# Side-chain substitutions in a minibinder against a DUF4440 domain-containing protein

The target is a DUF4440 domain-containing protein from Actinomycetota, with the sequence: MTAEIELMEERRWQAMIDKDIDALNALLHAQMRYTHSNATVDTKDSYITAIKNKVFDYRNVETKDTEIQLIGENDLGLVNGQALISVLAGGRELTLDCRYTCLWKHTDNGWQFLAWHNTPLPK

The starting design is a helical minibinder of 94 residues: SDEAEEEDREMLEGFAYVQRRMRKLAEELEKLDFDDPEEARQFYQRVARAIRLYESLKPDFRRALAAQGLDLDAIDELDAIVARFRRYAGFRFQ

The predicted pose of the binder on its target:
């Protein structure tokens, strides 16, 4: 149910912070699209490569106002919320404060992360 | 039903993940050098996230364990780890 998506959200964030490539390979859907706040888009493979090579060095995340909806035939988890993301990118520490939407799909291999999109909060 | 059994199995896999995470953090607690305030802060943030996740899901973990006829010793273990973390965090703010 939604508890499973809450768990998977935490597992994904922690794998990103830990740079746990094996966990990311298991958690990310083969068709994943990750849209960054600067409008660039990563696939599963390019996103994992970027984390492995510390193009994105995620340090911490805090989330609030998380809403999880099971839709479709309960095989899609739609997540909306706010995230404060601490990341080192290009040698500079960034704090990304954003509203986000993401999507999880239940597959034969369990819940896998399919999509990410965020919009920075206004100042 | 097969759907309910799959949900319980997936929840128990999630429980195993939380067990590994909390045990790893408990192990790290024994080795930490708190001379670096930023390292200590990052450790406490990881602990806080793990506690929130565990406490949020504990009812679902208990239900899934019971549905499979498993005892709750693992819940008692994690509750003890949470209590240890909370005592340790209290010492930091003295």
């Amino acid at each position: 149910m939604t508890a499973e998506i809450e768990l998977m959200e935490e597992r994904r964030w922690q794998a990103m912070i830990d740079k746990d490539i094996d966990a990311l390979n298991a958690l990310l859907h083969a068709q994943m699209r990750y849209t960054h706040s600067n409008a660039t888009v990563d696939t599963k493979d390019s996103y994992i490569t970027a984390i492995k090579n510390k193009v994105f060095d995620y340090r911490n995340v805090e989330t609030k106002d998380t809403e999880i909806q099971l839709i479709g035939e309960n095989d899609l988890g739609l997540v909306n919320g706010q995230a404060l993301i601490s990341v080192l990118a290009g040698g500079r520490e960034l704090t990304l404060d954003c509203r986000y939407t993401c999507l999880w799909k239940h597959t034969d291999n369990g819940w896998q992360f399919l999509a990410w999109h965020n919009t920075p909060l206004p100042k | 039903s097969d759907e309910a059994e799959e949900e319980d199995r997936e929840m128990l896999e999630g429980f195993a993940y939380v067990q590994r995470r909390m045990r790893k953090l408990a192990e790290e607690l024994e080795k930490l050098d708190f001379d670096d305030p930023e390292e200590a802060r990052q450790f406490y943030q990881r602990v806080a996230r793990a506690i929130r996740l565990y406490e949020s899901l504990k009812p679902d973990f208990r239900r899934a364990l019971a549905a499979q006829g498993l005892d709750l010793d693992a819940i008692d273990e994690l509750d003890a780890i949470v209590a240890r973390f909370r005592r340790y965090a209290g010492f930091r703010f003295q």

The site centers on the target's N-terminal helix, where nonpolar Ala3 and Leu7 lie among Glu4, Glu6, Glu10, Arg11 and Gln14. Neighboring strands contribute Asn60, Glu62 and His106. The binder meets this surface with its first two helices. All structures and binding outcomes described here come from computation, and none has been measured. Each candidate is built from, and compared with, the best design so far, called the incumbent.

## Candidate 1: L53K

With L53K, the design is far less likely to bind, by the model. Leu53, in the binder's second helix, rests against target Leu7 and Glu10, whereas the lysine variant cannot be docked with confidence. Lysine might seem a good partner for the glutamate, but the result suggests that a charge is poorly tolerated beside Leu7. The starting design remains the incumbent.

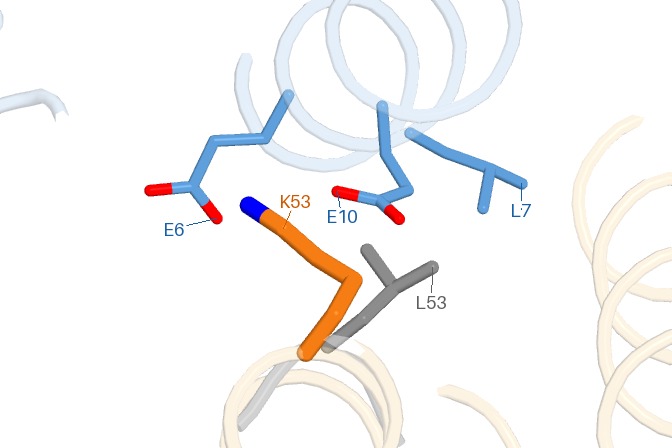
L53K beside target Glu6, Leu7 and Glu10, with the old side chain in gray, the new one in orange and target residues in blue. These views use one predicted model apiece and draw its polar contacts as dashes; the text goes by what most predictions agree on, which may be fewer bonds.

## Candidate 2: E6D/L53F

The pair E6D/L53F is disfavored by the calculation. Binder Glu6, in the first helix, only grazes target His106, while Leu53 covers target Leu7 and Glu10. With both replaced, the model finds no reliable arrangement of the complex. Phenylalanine may be too bulky here, but its effect cannot be separated from that of the shorter acid. Neither substitution is kept.

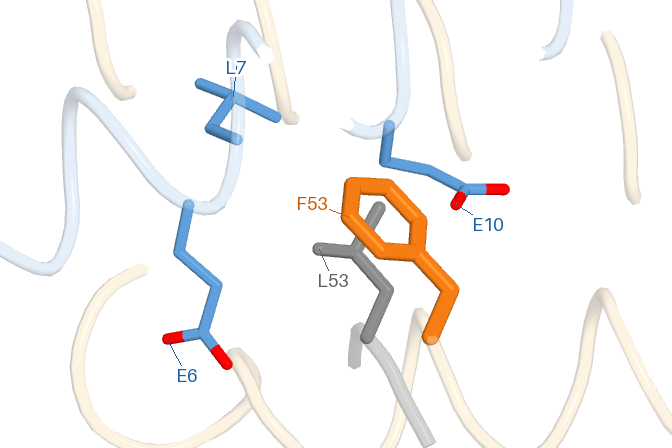
L53F with target Glu6, Leu7 and Glu10.

## Candidate 3: L57V

Predicted binding is stronger with L57V. In the second helix, Leu57 contacts target Ala3 and Leu7. Valine keeps both and adds target Glu6, while binder Met11 and Phe61 also come into contact with Leu7. The smaller side chain plausibly lets the helices settle more closely around that leucine. This candidate becomes the incumbent.

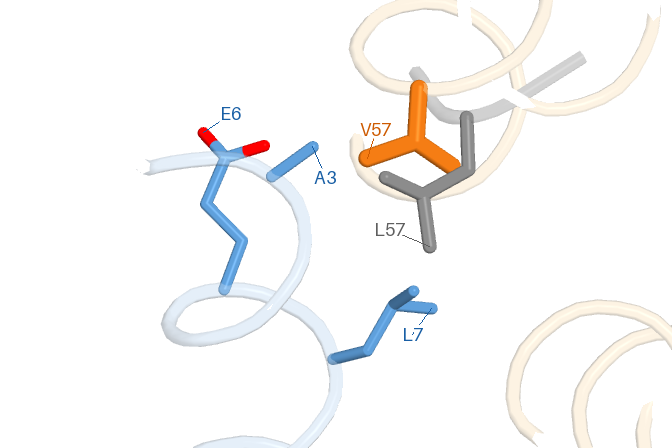
L57V with target Ala3, Glu6 and Leu7.

## Candidate 4: Y17W

Y17W is computed to be highly favorable. Tyr17, in the binder's first helix, lies against target Arg11, and tryptophan extends that contact to target Glu10 and Gln14. These polar residues have aliphatic stems that a broad ring can cover, which probably accounts for the gain. Trp17 joins Val57 in the new incumbent.

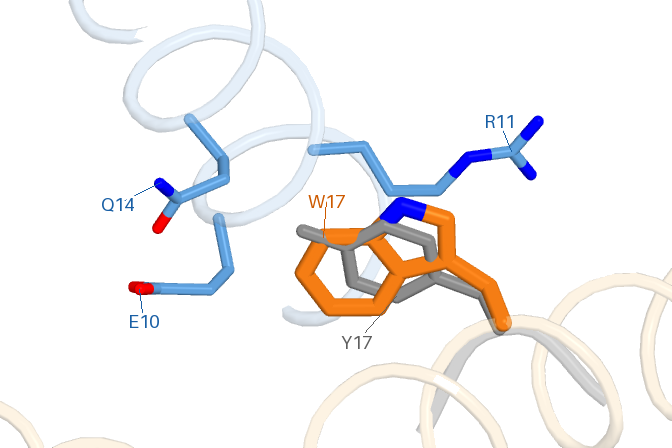
Y17W with target Glu10, Arg11 and Gln14.

## Candidate 5: R46H

R46H is predicted to be neutral. Arg46, in the second helix, has no lasting partner on the target. Histidine reaches target Ile17, and the salt bridge from binder Arg52 to target Glu62, also seen in the starting design, returns. These additions bring no clear advantage, so Arg46 stays.

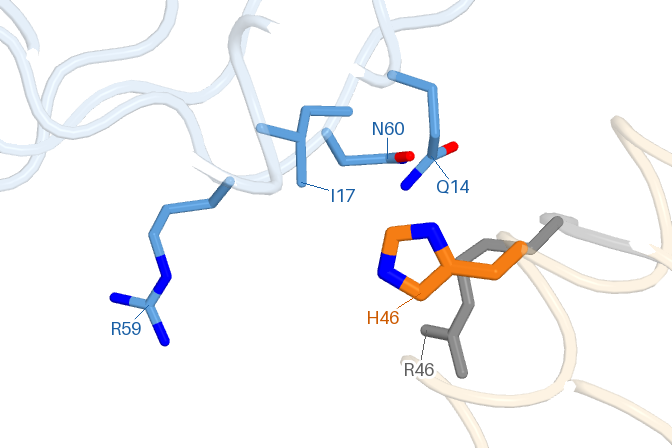
R46H with target Gln14, Ile17, Arg59 and Asn60.

## Candidate 6: S56R

Predicted binding is essentially unchanged by S56R. Ser56, in the second helix, hydrogen-bonds to target Glu6. Arginine lies along the same glutamate and forms a salt bridge with it, while binder Arg49 gains packing against target Glu10. One polar interaction apparently replaces another of similar worth, and the incumbent stands.

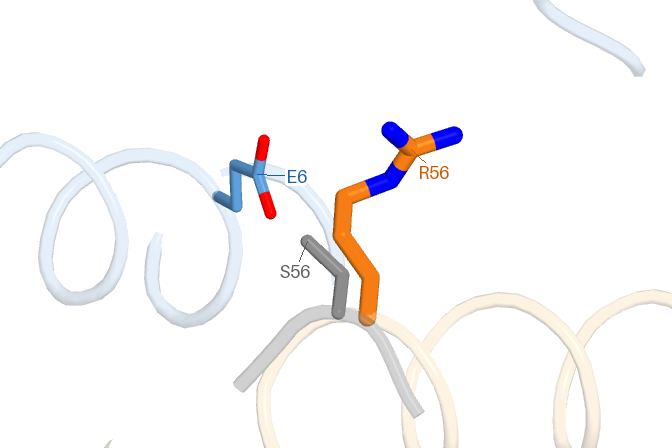
S56R with target Glu6.

## Candidate 7: A80R

The calculation neither favors nor disfavors A80R. Position 80 is in the binder's third helix, where neither alanine nor arginine engages the target. The bridge between binder Arg52 and target Glu62 appears again, as it does with R46H, which suggests that it comes and goes with little consequence. Ala80 is retained.

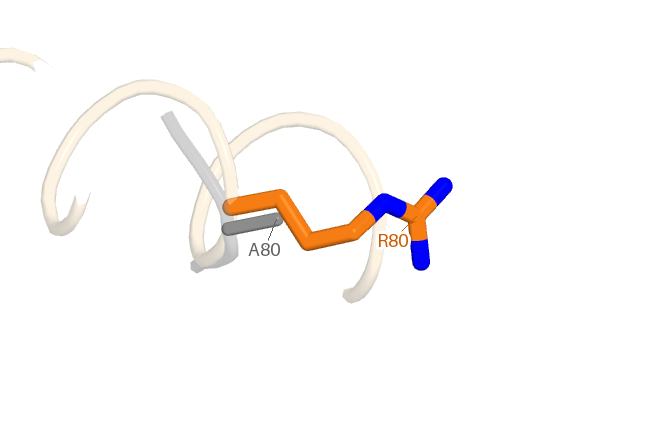
A80R, with no target residue near enough to be drawn.

## Candidate 8: F61L

F61L is predicted to be strongly deleterious. Phe61, in the second helix, presses against target Leu7, and leucine loses that contact without finding another. Hydrophobicity alone thus seems insufficient, and the reach or flat shape of the ring may be needed. The incumbent keeps Phe61.

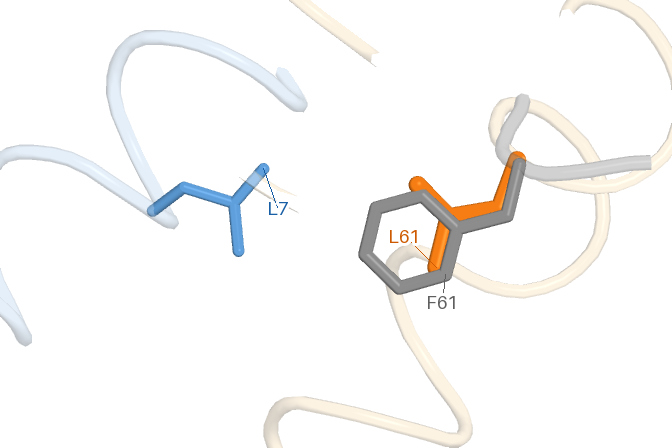
F61L with target Leu7.

## Candidate 9: D60L

D60L makes the design less likely to bind, by the model. Asp60, in the second helix, sits against target Ala3, which leucine merely brushes. Binder Trp17 gains contact with target Leu7, and binder Arg41 pairs with target Glu62, but Met11, Val57 and Phe61 all lose Leu7. Disruption of that nonpolar cluster probably outweighs the gains. The substitution is discarded.

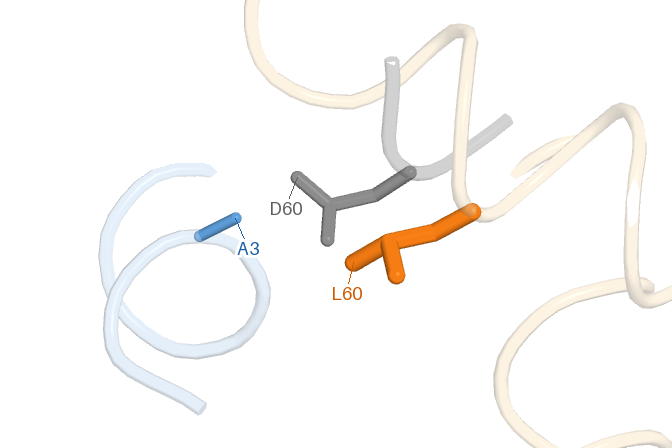
D60L with target Ala3.

## Candidate 10: F61Y

Predicted binding is much weaker with F61Y. Tyrosine preserves the aromatic ring yet, like leucine, fails to maintain the contact of binder Phe61 with target Leu7. Its hydroxyl may be too bulky or too polar for this environment. Together, the two variants suggest that the position needs both the shape and the nonpolar character of phenylalanine, which remains in place.

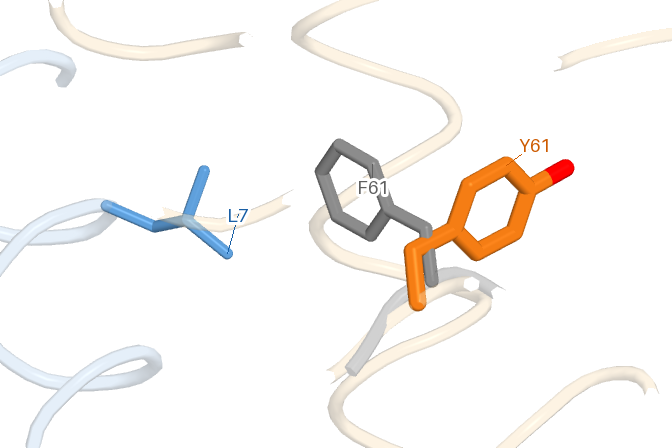
F61Y with target Leu7.

## Candidate 11: W17E

The calculation strongly disfavors W17E. Binder Trp17 spans target Glu10, Arg11 and Gln14, but with glutamate the model cannot place the binder reliably. Although an acid could in principle pair with Arg11, it gives up the ring and brings negative charge near Glu10. The order of tryptophan, tyrosine and glutamate is consistent with a need for aromatic surface. Trp17 is retained.

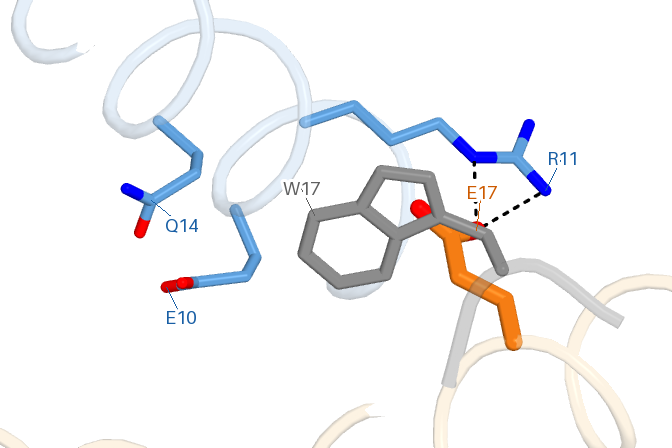
W17E with target Glu10, Arg11 and Gln14.

## Candidate 12: M11G

M11G is computed to be very unfavorable. Met11, in the first helix, contacts target Leu7, and glycine leaves nothing to do so. The binder shifts: Trp17 now meets Leu7, while Val57 and Phe61 lose it and Asp60 leaves target Ala3. Methionine appears to hold this cluster in register, though glycine may also destabilize the helix. The incumbent is unchanged.

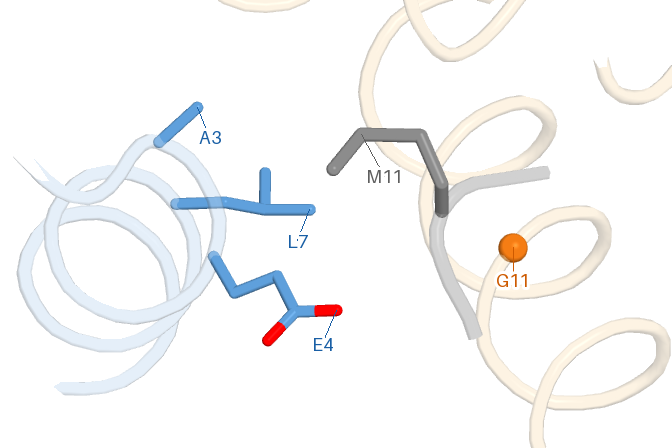
M11G with target Ala3, Glu4 and Leu7.

## Candidate 13: Q45A

With Q45A, the design is about as likely to bind as before, by the model. In the incumbent, Gln45 of the second helix hydrogen-bonds to target Glu62. Alanine gives up this bond, and binder Asp60 picks up a contact with target Met1. The bond appears dispensable, but removing it offers no benefit, so Gln45 stays.

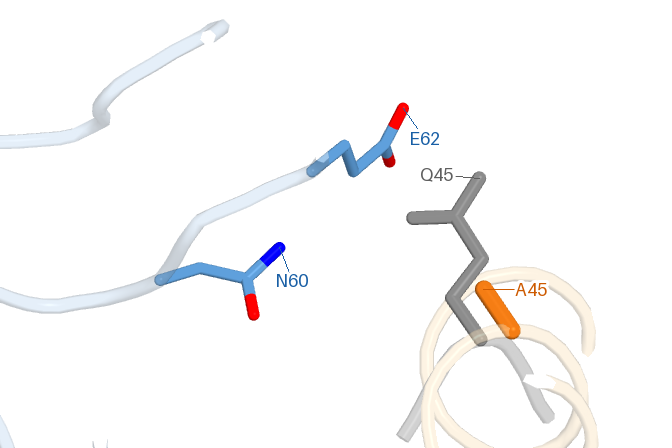
Q45A with target Asn60 and Glu62.

## Candidate 14: E6R/E7H

E6R/E7H is predicted to be beneficial. In the incumbent's first helix, Glu6 has no persistent target contact and Glu7 touches target Met1. Arg6 forms a salt bridge with target Glu4, hydrogen-bonds to the backbone of target Asn74 and leans on target His106. His7 lies against Glu4 and hydrogen-bonds to it. Nearby, binder Glu3 bonds to Asn74, and binder Glu10 meets target Glu4 and Trp111.

Replacing acids with hydrogen-bond donors plausibly suits this acidic edge of the site, although neither substitution can be credited alone. Both pass into the new incumbent.

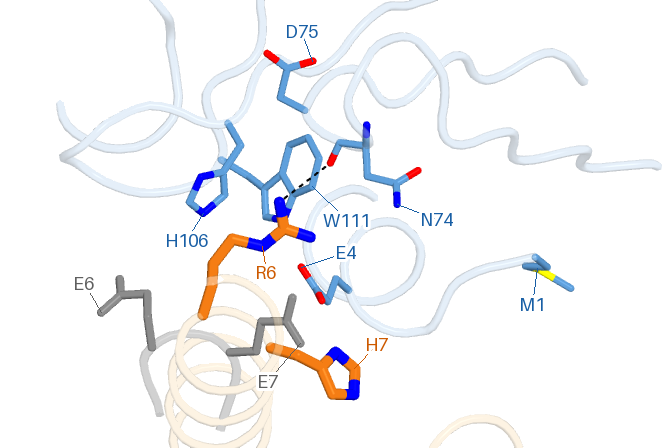
E6R/E7H with target Met1, Glu4, Asn74, Asp75, His106 and Trp111.

## Candidate 15: R21N

R21N weakens predicted binding. Arg21, in the first helix, lies against target Gln14 and hydrogen-bonds to it, whereas the shorter asparagine makes no lasting contact. Farther away, binder Glu3 and Arg6 lose their bonds to target Asn74, Arg6 loses its salt bridge to target Glu4, and binder Glu10 comes close to the like charge of Glu4.

Hydrogen bonds from binder Gln45 to target Glu62 and from binder Arg49 to target Asn60 evidently do not compensate. Arg21 may help seat the whole first helix, and it is kept.

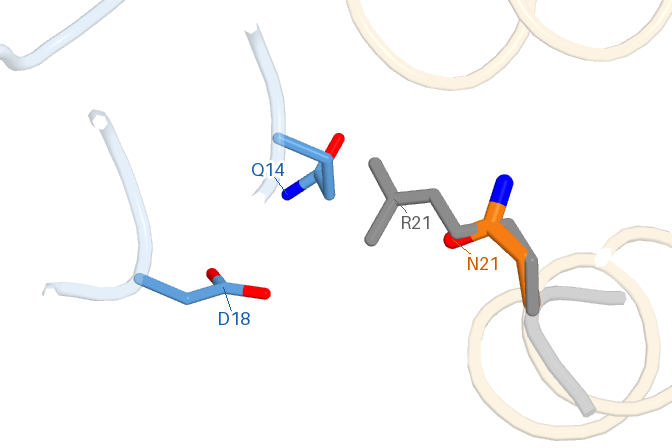
R21N with target Gln14 and Asp18.

## Candidate 16: Q94N

Q94N has no appreciable effect on predicted binding. This is the binder's C-terminal residue, in a loop where neither amide side chain engages the target. The incumbent stands.

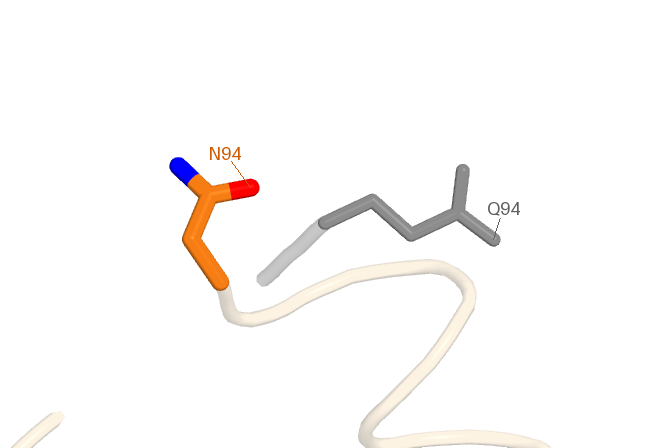
Q94N, with the old binder superposed on the new pose and no target residue near enough to be drawn.

## The final design

The best design is candidate 14, which carries E6R/E7H/Y17W/L57V. The model is confident in its interface and rates it far more likely to bind than the starting design.

Its sequence is: SDEAERHDREMLEGFAWVQRRMRKLAEELEKLDFDDPEEARQFYQRVARAIRLYESVKPDFRRALAAQGLDLDAIDELDAIVARFRRYAGFRFQ

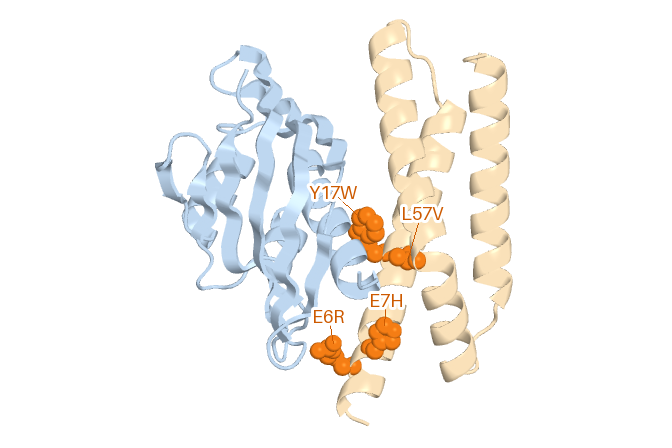
The final complex, with the target in pale blue, the binder in pale orange and the side chains that differ from the start as orange spheres.

## What the target wants from a binder

The predictions favor a closely fitted nonpolar cluster around target Leu7, built from binder Met11, Leu53, Val57 and Phe61, with Asp60 alongside target Ala3. Fit seems to matter more than bulk, since valine is preferred to leucine at 57 and phenylalanine to both leucine and tyrosine at 61. Farther along the target helix, the model favors a broad aromatic ring at binder position 17, across target Glu10, Arg11 and Gln14, and a long donor such as arginine at 21, reaching Gln14. Near target Glu4, it prefers arginine and histidine together at binder positions 6 and 7 to a pair of glutamates.

The calculations argue against lysine at binder position 53, an acid at 17, glycine at 11, leucine at 60 and a shortened side chain at 21. The substitutions tried at 45, 46, 56, 80 and 94 make little predicted difference, even where they add a contact or a salt bridge.